# Design review: an antibody Fv against a DUF4258 protein

The target is a DUF4258 domain-containing protein from Chloroflexota.

Target sequence: MTWEEIKLQVSNEAKQLLEERHILEDEVRQVIHHAETEGEKLYLPDENRYLAKLGIGKATFYVEYSIEDGNYIVRSAYAHKAEIKG

Starting Fv: VH: EVQLVESGGGLVQPGGSLRLSCAASGYTSDVYWDNWVRQAPGKGLEWVGRILNVFDIKQYSGKFKGRFTISADTSKNTAYLQMNSLRAEDTAVYYCARGDYDIFSGLAVWGQGTLVTVSS VL: DIQMTQSPSSLSASVGDRVTITCRSSQSISDSNGENSLEWYQQKPGKAPKLLIYKASTLQSGVPSRFSGSGSGTDFTLTISSLQPEDFATYYCFQDYKGRSTFGQGTKVEIK

The two are predicted to dock like this:
Amino acid sequence: MTWEEIKLQVSNEAKQLLEERHILEDEVRQVIHHAETEGEKLYLPDENRYLAKLGIGKATFYVEYSIEDGNYIVRSAYAHKAEIKG
Amino acid sequence: EVQLVESGGGLVQPGGSLRLSCAASGYTSDVYWDNWVRQAPGKGLEWVGRILNVFDIKQYSGKFKGRFTISADTSKNTAYLQMNSLRAEDTAVYYCARGDYDIFSGLAVWGQGTLVTVSS
Amino acid sequence: DIQMTQSPSSLSASVGDRVTITCRSSQSISDSNGENSLEWYQQKPGKAPKLLIYKASTLQSGVPSRFSGSGSGTDFTLTISSLQPEDFATYYCFQDYKGRSTFGQGTKVEIK
């Protein structure tokens, strides 16, 4: 499975959050794909969700998601851009 | 160098409240679990909880029954432990701790601890 | 919460001895990839804990190679291959499996 094949479910609220934080759905797919293929994810038991990260370009992307019936439900995301030092 | 510094400890009466602070410096990222760990005099380490501030995700030991609340202020790179309805058994040194880089690392960086004494 | 039980609670040993401390979890802490979120910490009186081992067997940078960790699932071991005077301390295991972390009760190592 390639990262392009990740089936996202993104609510209107999640779409707004992604737009506000300048995060593309394809970046979210890449993070989830990496987490699921490499196993690099944290489980959040109270919400039955996962937290994962991946470096893409000059930023590290963090995605909180859940899984239902082969679909990946985007709960939240954050991007940390590397600072350029002087 | 990365550093963590706790503050806000002191003497408090049973039933009282106290807020501890954990100020972080020297980090280039803002995505970390800020952990709180305590140690009663002569006793072992006890994990209290942690926060991932950018997601406002909080995790707690079940032992404290909601008396303790962890929060963070990302603009100050500071985490807080709010302790309410304090009891004598909450007397301990309170540490904050983080990993070296991010959410997957062990607790490589610890503060010096701040003493909380709950006594009449 | 997952209980972590250490054995022994205390021990006395001579410089040069091989020391073994065990840690048992109340349920498996291995993930689907076989990774174990198990850490070992050293603490000396009046000081903050120091990370020695993470992921059950990976040595933290700057930690002497006489320290090693092993085990999986529910049973884990910290080994000091040749005990040194500076190794007098209390040792704690710590699990960080699925976001609800706990420490073991500690093992005090005394030098004879």

All structures here are computed models, and all binding outcomes are predictions drawn from them rather than measurements.

## The VH loops at target Y62, Y78 and K53

The first candidate, VH V31H (each chain is numbered sequentially), likely disfavors complex formation relative to the starting Fv. The valine, in CDR-H1, rests against target Y62 and Y78, whereas the histidine variant cannot be placed reliably. A compact, nonpolar side chain plausibly suits these rings better than a larger, polar one. The starting Fv remains the current lead.

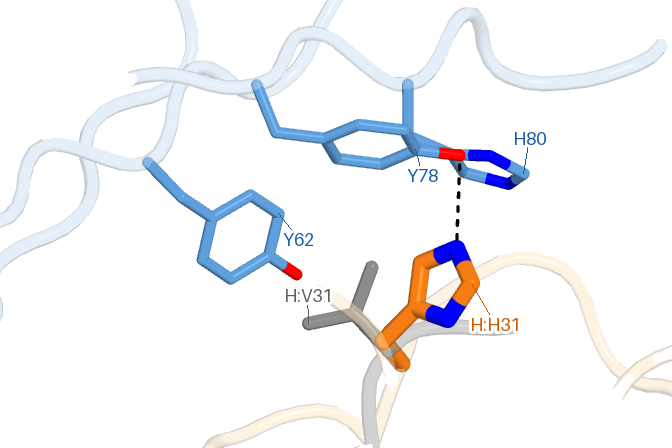
VH V31H near target Y62, Y78 and H80, with the old side chain in gray, the new one in orange and target residues in blue. Here and below, any dashes link polar atoms that lie close in one sampled model; the text counts only contacts that most of the models share.

VH D102V is likely a large setback. In the current lead, this CDR-H3 aspartate lies against target K53 and forms a salt bridge with it. Valine cannot pair with the lysine's charge, which may account for the loss, although the variant's model is too uncertain to confirm it. The aspartate stays.

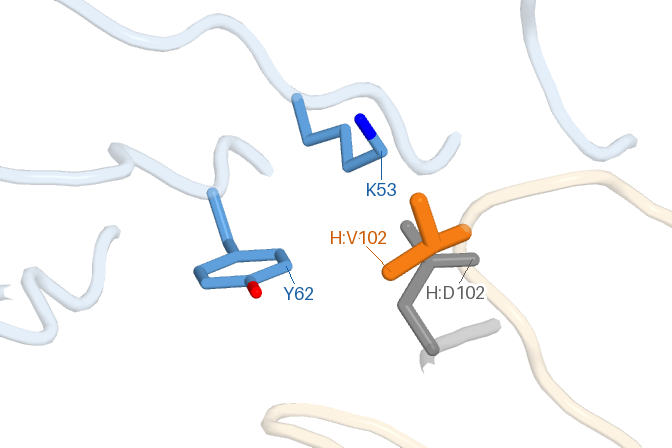
VH D102V beside target K53 and Y62.

The binder bearing VH F55N is predicted to underperform the current lead by a wide margin. From CDR-H2, the phenylalanine spreads over target L51, Y62, S76, A77 and Y78. Asparagine yields no dependable model and is not kept. A small polar amide is presumably a poor cover for this largely hydrophobic patch of strands.

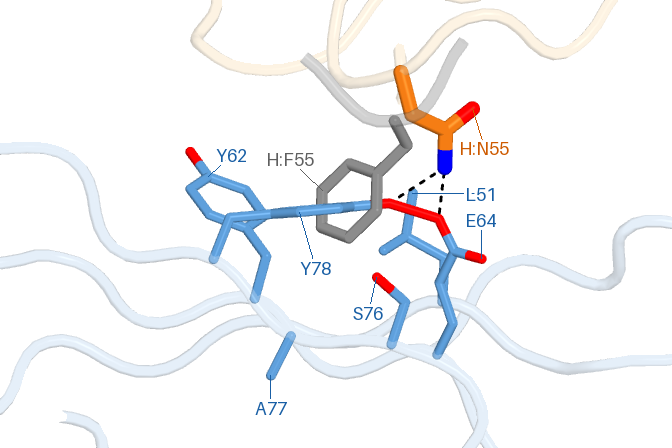
VH F55N among target L51, Y62, E64, S76, A77 and Y78.

All told, the VH V31Y variant is expected to bind the target far more weakly. The valine's fit against target Y62 and Y78 again gives way to an uncertain placement. Histidine and tyrosine both introduce a ring, which suggests that the site has little room for extra bulk or little tolerance for polar groups. The current lead keeps its valine.

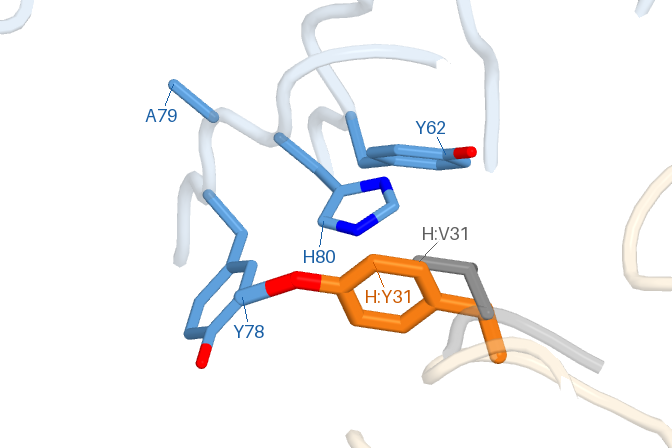
VH V31Y with target Y62, Y78, A79 and H80.

## The contacts at target Y43 and H80

Adding VL K98M to the binder should make binding no different. The CDR-L3 lysine leans on target Y43, and methionine does the same, while VL N33 picks up packing against target E38. Both side chains offer a long, flexible stalk to the tyrosine ring, so the positive charge seems to contribute little. The edit is not carried forward.

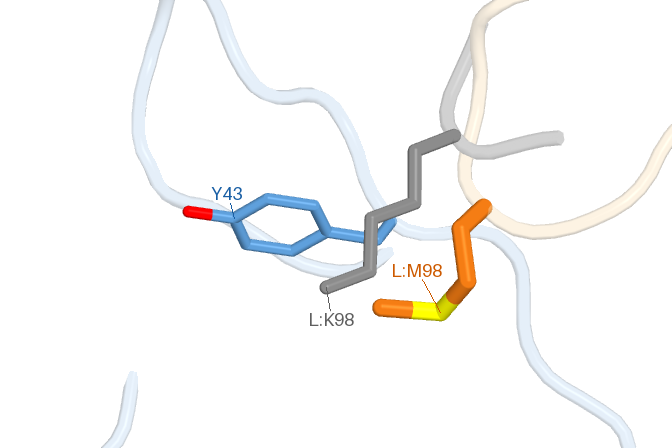
VL K98M next to target Y43.

VH S29D likely leaves complex formation unaffected. Like the serine, the aspartate touches target H80, and it adds a backbone hydrogen bond to that residue. Elsewhere, VH I57 reaches target E64 and VH Y101 reaches target L51 and K53, but VH I103 leaves target L51 and VH F104 leaves target E40 and K41. These gains and losses may cancel, and the current lead is unchanged.

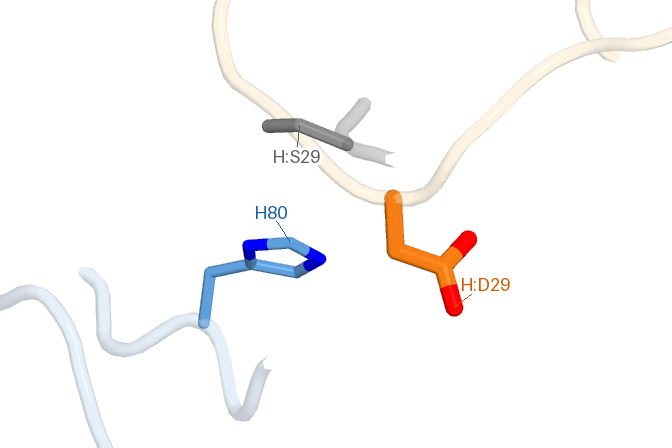
VH S29D next to target H80.

## CDR-H2 and CDR-H3 over the target's strands

Combining VH F55H with VH D102V is likely a major setback. The pair replaces both the phenylalanine on the hydrophobic patch around target Y78 and the aspartate paired with target K53, and no trustworthy arrangement emerges. Because VH D102V is already very damaging alone, this candidate says little about the histidine. Neither edit is kept.

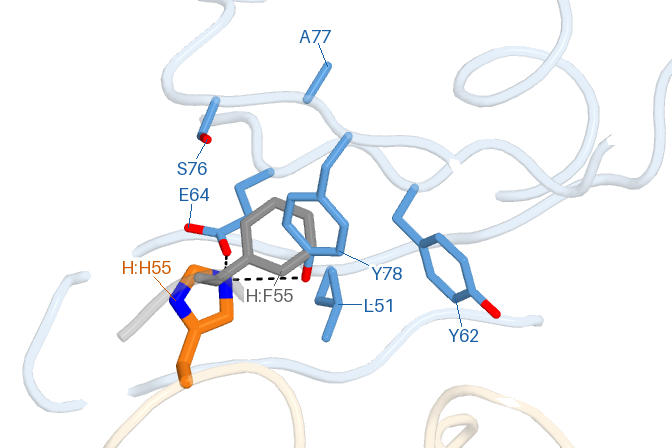
VH F55H, one edit of the pair, among target L51, Y62, E64, S76, A77 and Y78.

The binder bearing VH Y101F is predicted to outperform the current lead. The CDR-H3 tyrosine has no consistent contact with the target, whereas phenylalanine settles against target L51, A52, K53 and Y62. Removing the hydroxyl probably lets the ring enter a nonpolar site without the cost of burying a polar group.

The surroundings adjust too. VH W33 and I57 gain contact with target L51 as VH I103 loses it, and VH F104 leaves target E40. The salt bridge from VH D102 to target K53 also disappears, so that bridge is apparently dispensable here and may not fully explain the VH D102V result. This candidate becomes the current lead.

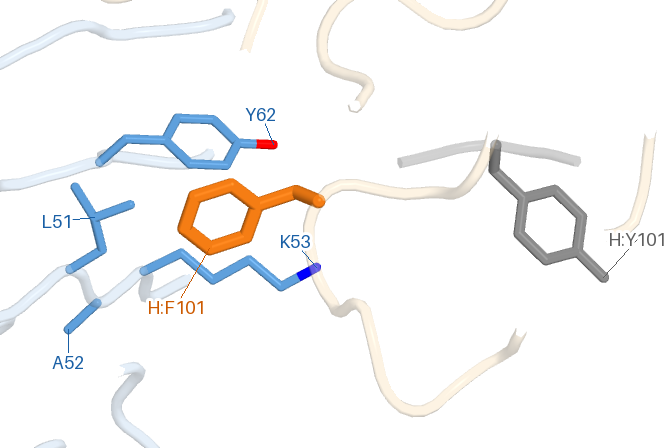
VH Y101F with target L51, A52, K53 and Y62, the old binder superimposed on the new pose.

The VH F55L variant is expected to bind the target more strongly than this lead. Where phenylalanine spans target L51, Y62, S76, A77 and Y78, leucine touches only target Y78, so the extent of contact does not explain the gain. One reading is that leucine keeps the hydrophobic character that asparagine lacks while leaving room for VH F101, which now also uses target L51 and Y62. VH F55L joins VH Y101F in the current lead.

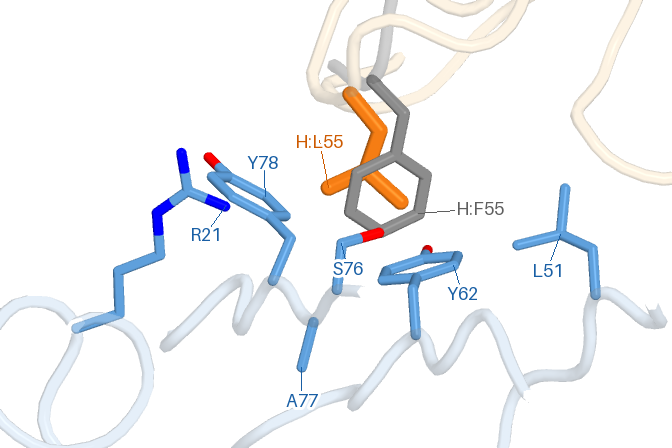
VH F55L among target R21, L51, Y62, S76, A77 and Y78.

## CDR-H1 and CDR-L1

Adding VH S29D and VL E35K together should make binding tighter. Neither position holds a stable contact with the target, in the current lead or in the candidate, so direct contacts offer no explanation. Both edits alter charge and might act through longer-range electrostatics or loop shape. VH S29D alone is neutral in the starting Fv, but that is a different background and VL E35K is not tested alone, so the credit belongs to the pair. Both are carried forward.

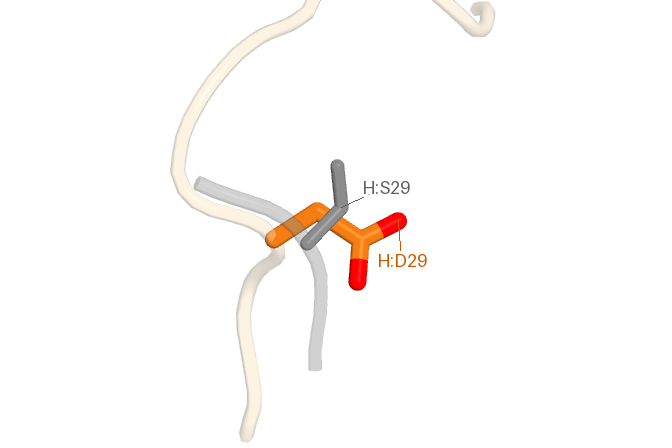
VH S29D, one edit of the pair, with no target residue near enough to show.

VH W33F likely disfavors complex formation, and strongly. Phenylalanine touches target L42 and L51 just as tryptophan does, but VH F101 loses the contact it has by now made with target L42. Salt bridges appear from VH K65 to target D46 and from VH D102 to target K53, without rescuing the candidate. The larger indole may fill out this hydrophobic cluster and support the neighboring ring. Tryptophan stays.

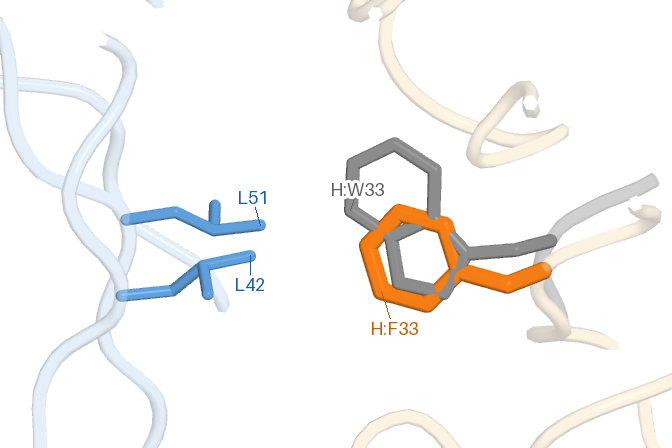
VH W33F against target L42 and L51.

VL I29L is likely a wash. Neither isoleucine nor leucine at this CDR-L1 position engages the target consistently, and exchanging one hydrophobic isomer for another presumably changes the loop very little. The current lead retains isoleucine.

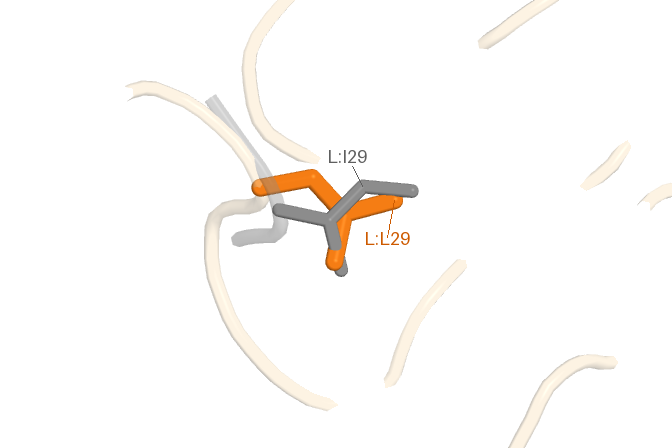
VL I29L, with no target residue within drawing range.

## CDR-H2, CDR-H3 and CDR-L3

The binder bearing VH D56N is predicted to perform like the current lead. Although the position lies between the contacting residues VH L55 and I57, neither aspartate nor asparagine makes a lasting contact of its own. Its negative charge appears unimportant, and the edit is not adopted.

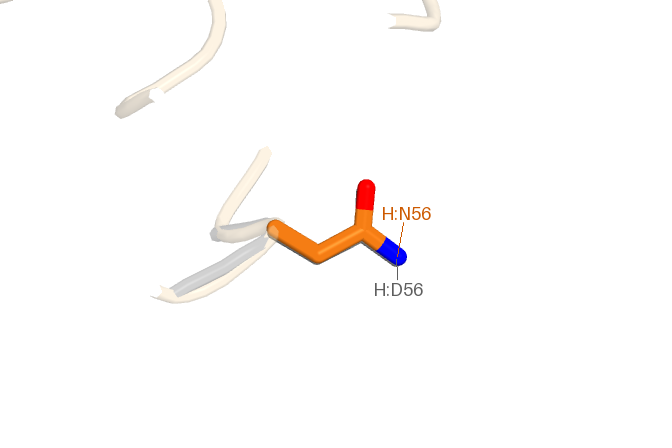
VH D56N, with no target residue close enough to appear.

All told, the VH F101H variant is expected to bind the target more weakly. Phenylalanine sits against target L42, L51, A52, K53 and Y62, while histidine holds none of them steadily and the binder shifts on the target. VH V31 trades target Y78 for target H80, VH D29 gains a backbone hydrogen bond to target H80, and VH L55 reaches target Y62. Packing is lost between VH D30 and target H80, and between VH W33 and target L51. Since tyrosine also fails to engage here, the site seems to prefer a ring without polar groups. Phenylalanine is retained.

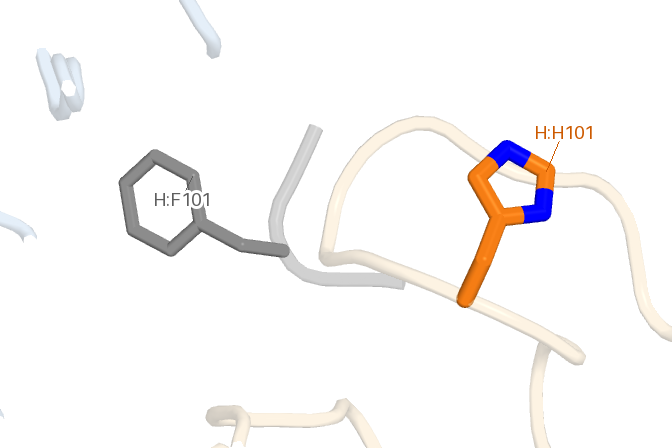
VH F101H, with the old binder superimposed on the new pose and no target residue near enough to show.

Adding VH L55F, which restores the starting residue, should make binding much weaker. In the current lead, leucine touches target A77 and Y78, and phenylalanine extends that footprint to target L51, Y62 and S76. However, VH Q59 loses its hydrogen bond to the backbone of target Y43, and VL R100 no longer rests on target P45. The bulkier ring may win local contact at the expense of how the rest of the Fv sits. Leucine stays.

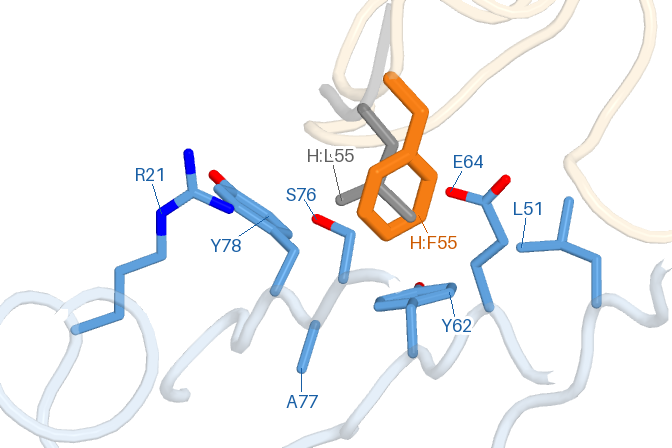
VH L55F among target R21, L51, Y62, E64, S76, A77 and Y78.

VH L52I likely disfavors complex formation by a large margin. Both isomers touch target L51, but with isoleucine the binder changes position. VH L55 gains target L51, while VH V31 loses target Y78 and VH F104 loses target L42. Isoleucine branches closer to the backbone, which may disturb the fit enough to loosen the neighboring loops. The edit is dropped.

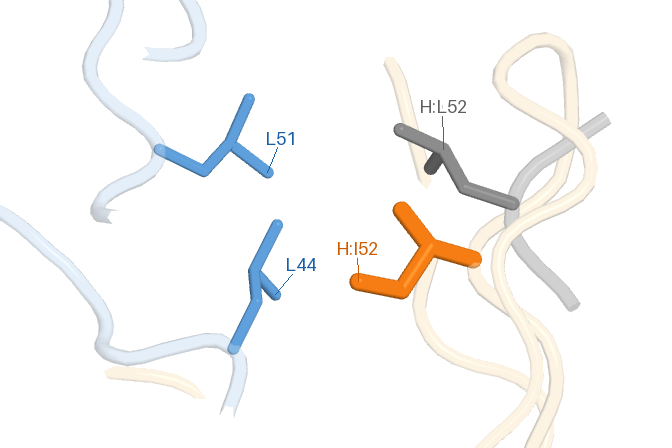
VH L52I beside target L44 and L51.

VL G99V is likely a setback. The CDR-L3 glycine only grazes target Y43 and P45, and valine keeps just a faint contact with target P45. Farther off, the hydrogen bond from VH Q59 to the target Y43 backbone is lost, and VH F101 and I103 both leave target L42. Glycine may permit a loop shape or close approach that valine obstructs. The current lead stands.

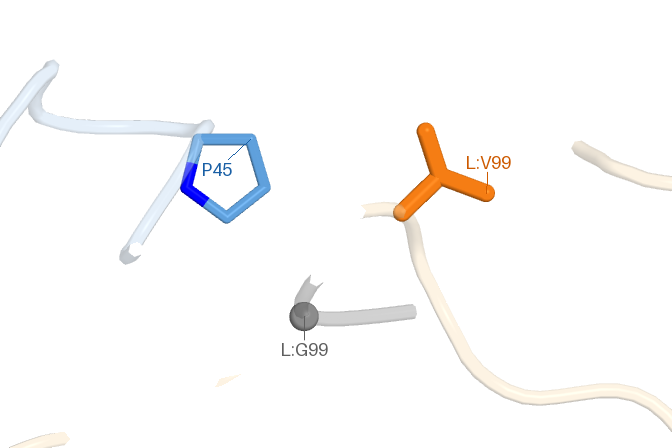
VL G99V near target P45, the old binder superimposed on the new pose.

## The interface as a whole

The best design overall carries VH S29D, F55L and Y101F together with VL E35K. It is predicted to bind far better than the starting Fv, and its interface is modeled with confidence.

Final Fv: VH: EVQLVESGGGLVQPGGSLRLSCAASGYTDDVYWDNWVRQAPGKGLEWVGRILNVLDIKQYSGKFKGRFTISADTSKNTAYLQMNSLRAEDTAVYYCARGDFDIFSGLAVWGQGTLVTVSS VL: DIQMTQSPSSLSASVGDRVTITCRSSQSISDSNGKNSLEWYQQKPGKAPKLLIYKASTLQSGVPSRFSGSGSGTDFTLTISSLQPEDFATYYCFQDYKGRSTFGQGTKVEIK

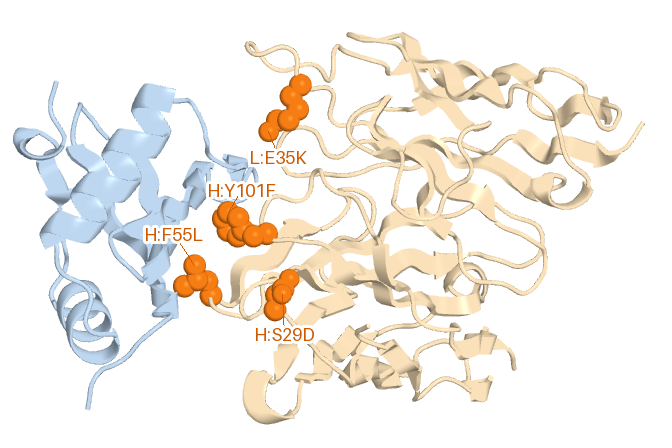
The final complex, with the target in pale blue, the binder in pale orange and the side chains that differ from the start as orange spheres.

The predictions favor well-fitted hydrophobic side chains over the target's strands. VH 101 does best with phenylalanine, a nonpolar ring covering target L42, L51, A52, K53 and Y62. Around it, the models prefer the large tryptophan at VH 33 and leucine at VH 52, with VH I103 and F104 adding cover on target L42. Near target Y78 they favor modest aliphatic residues, namely valine at VH 31 and, with VH F101 present, leucine at VH 55. VH V54 also touches target Y78, and VH I57 lies against target L44, L51 and E64.

Polar contacts accompany this packing. VH D30 hydrogen-bonds to target H80, VH Q59 hydrogen-bonds to the backbone of target Y43, and VL R100 forms a salt bridge with target D46, although no edit tests these directly. The predictions also favor keeping aspartate at VH 102, glycine at VL 99, and VH D29 together with VL K35, while they tolerate the edits tried at VH 56, VL 29 and VL 98.

They argue against polar side chains at VH 55 and 101, bulky polar rings at VH 31, a smaller ring at VH 33, and beta-branched replacements at VH 52, VH 102 and VL 99. They also weigh against gaining a wider footprint or an extra salt bridge at the cost of the fit around target L42, Y43 and L51.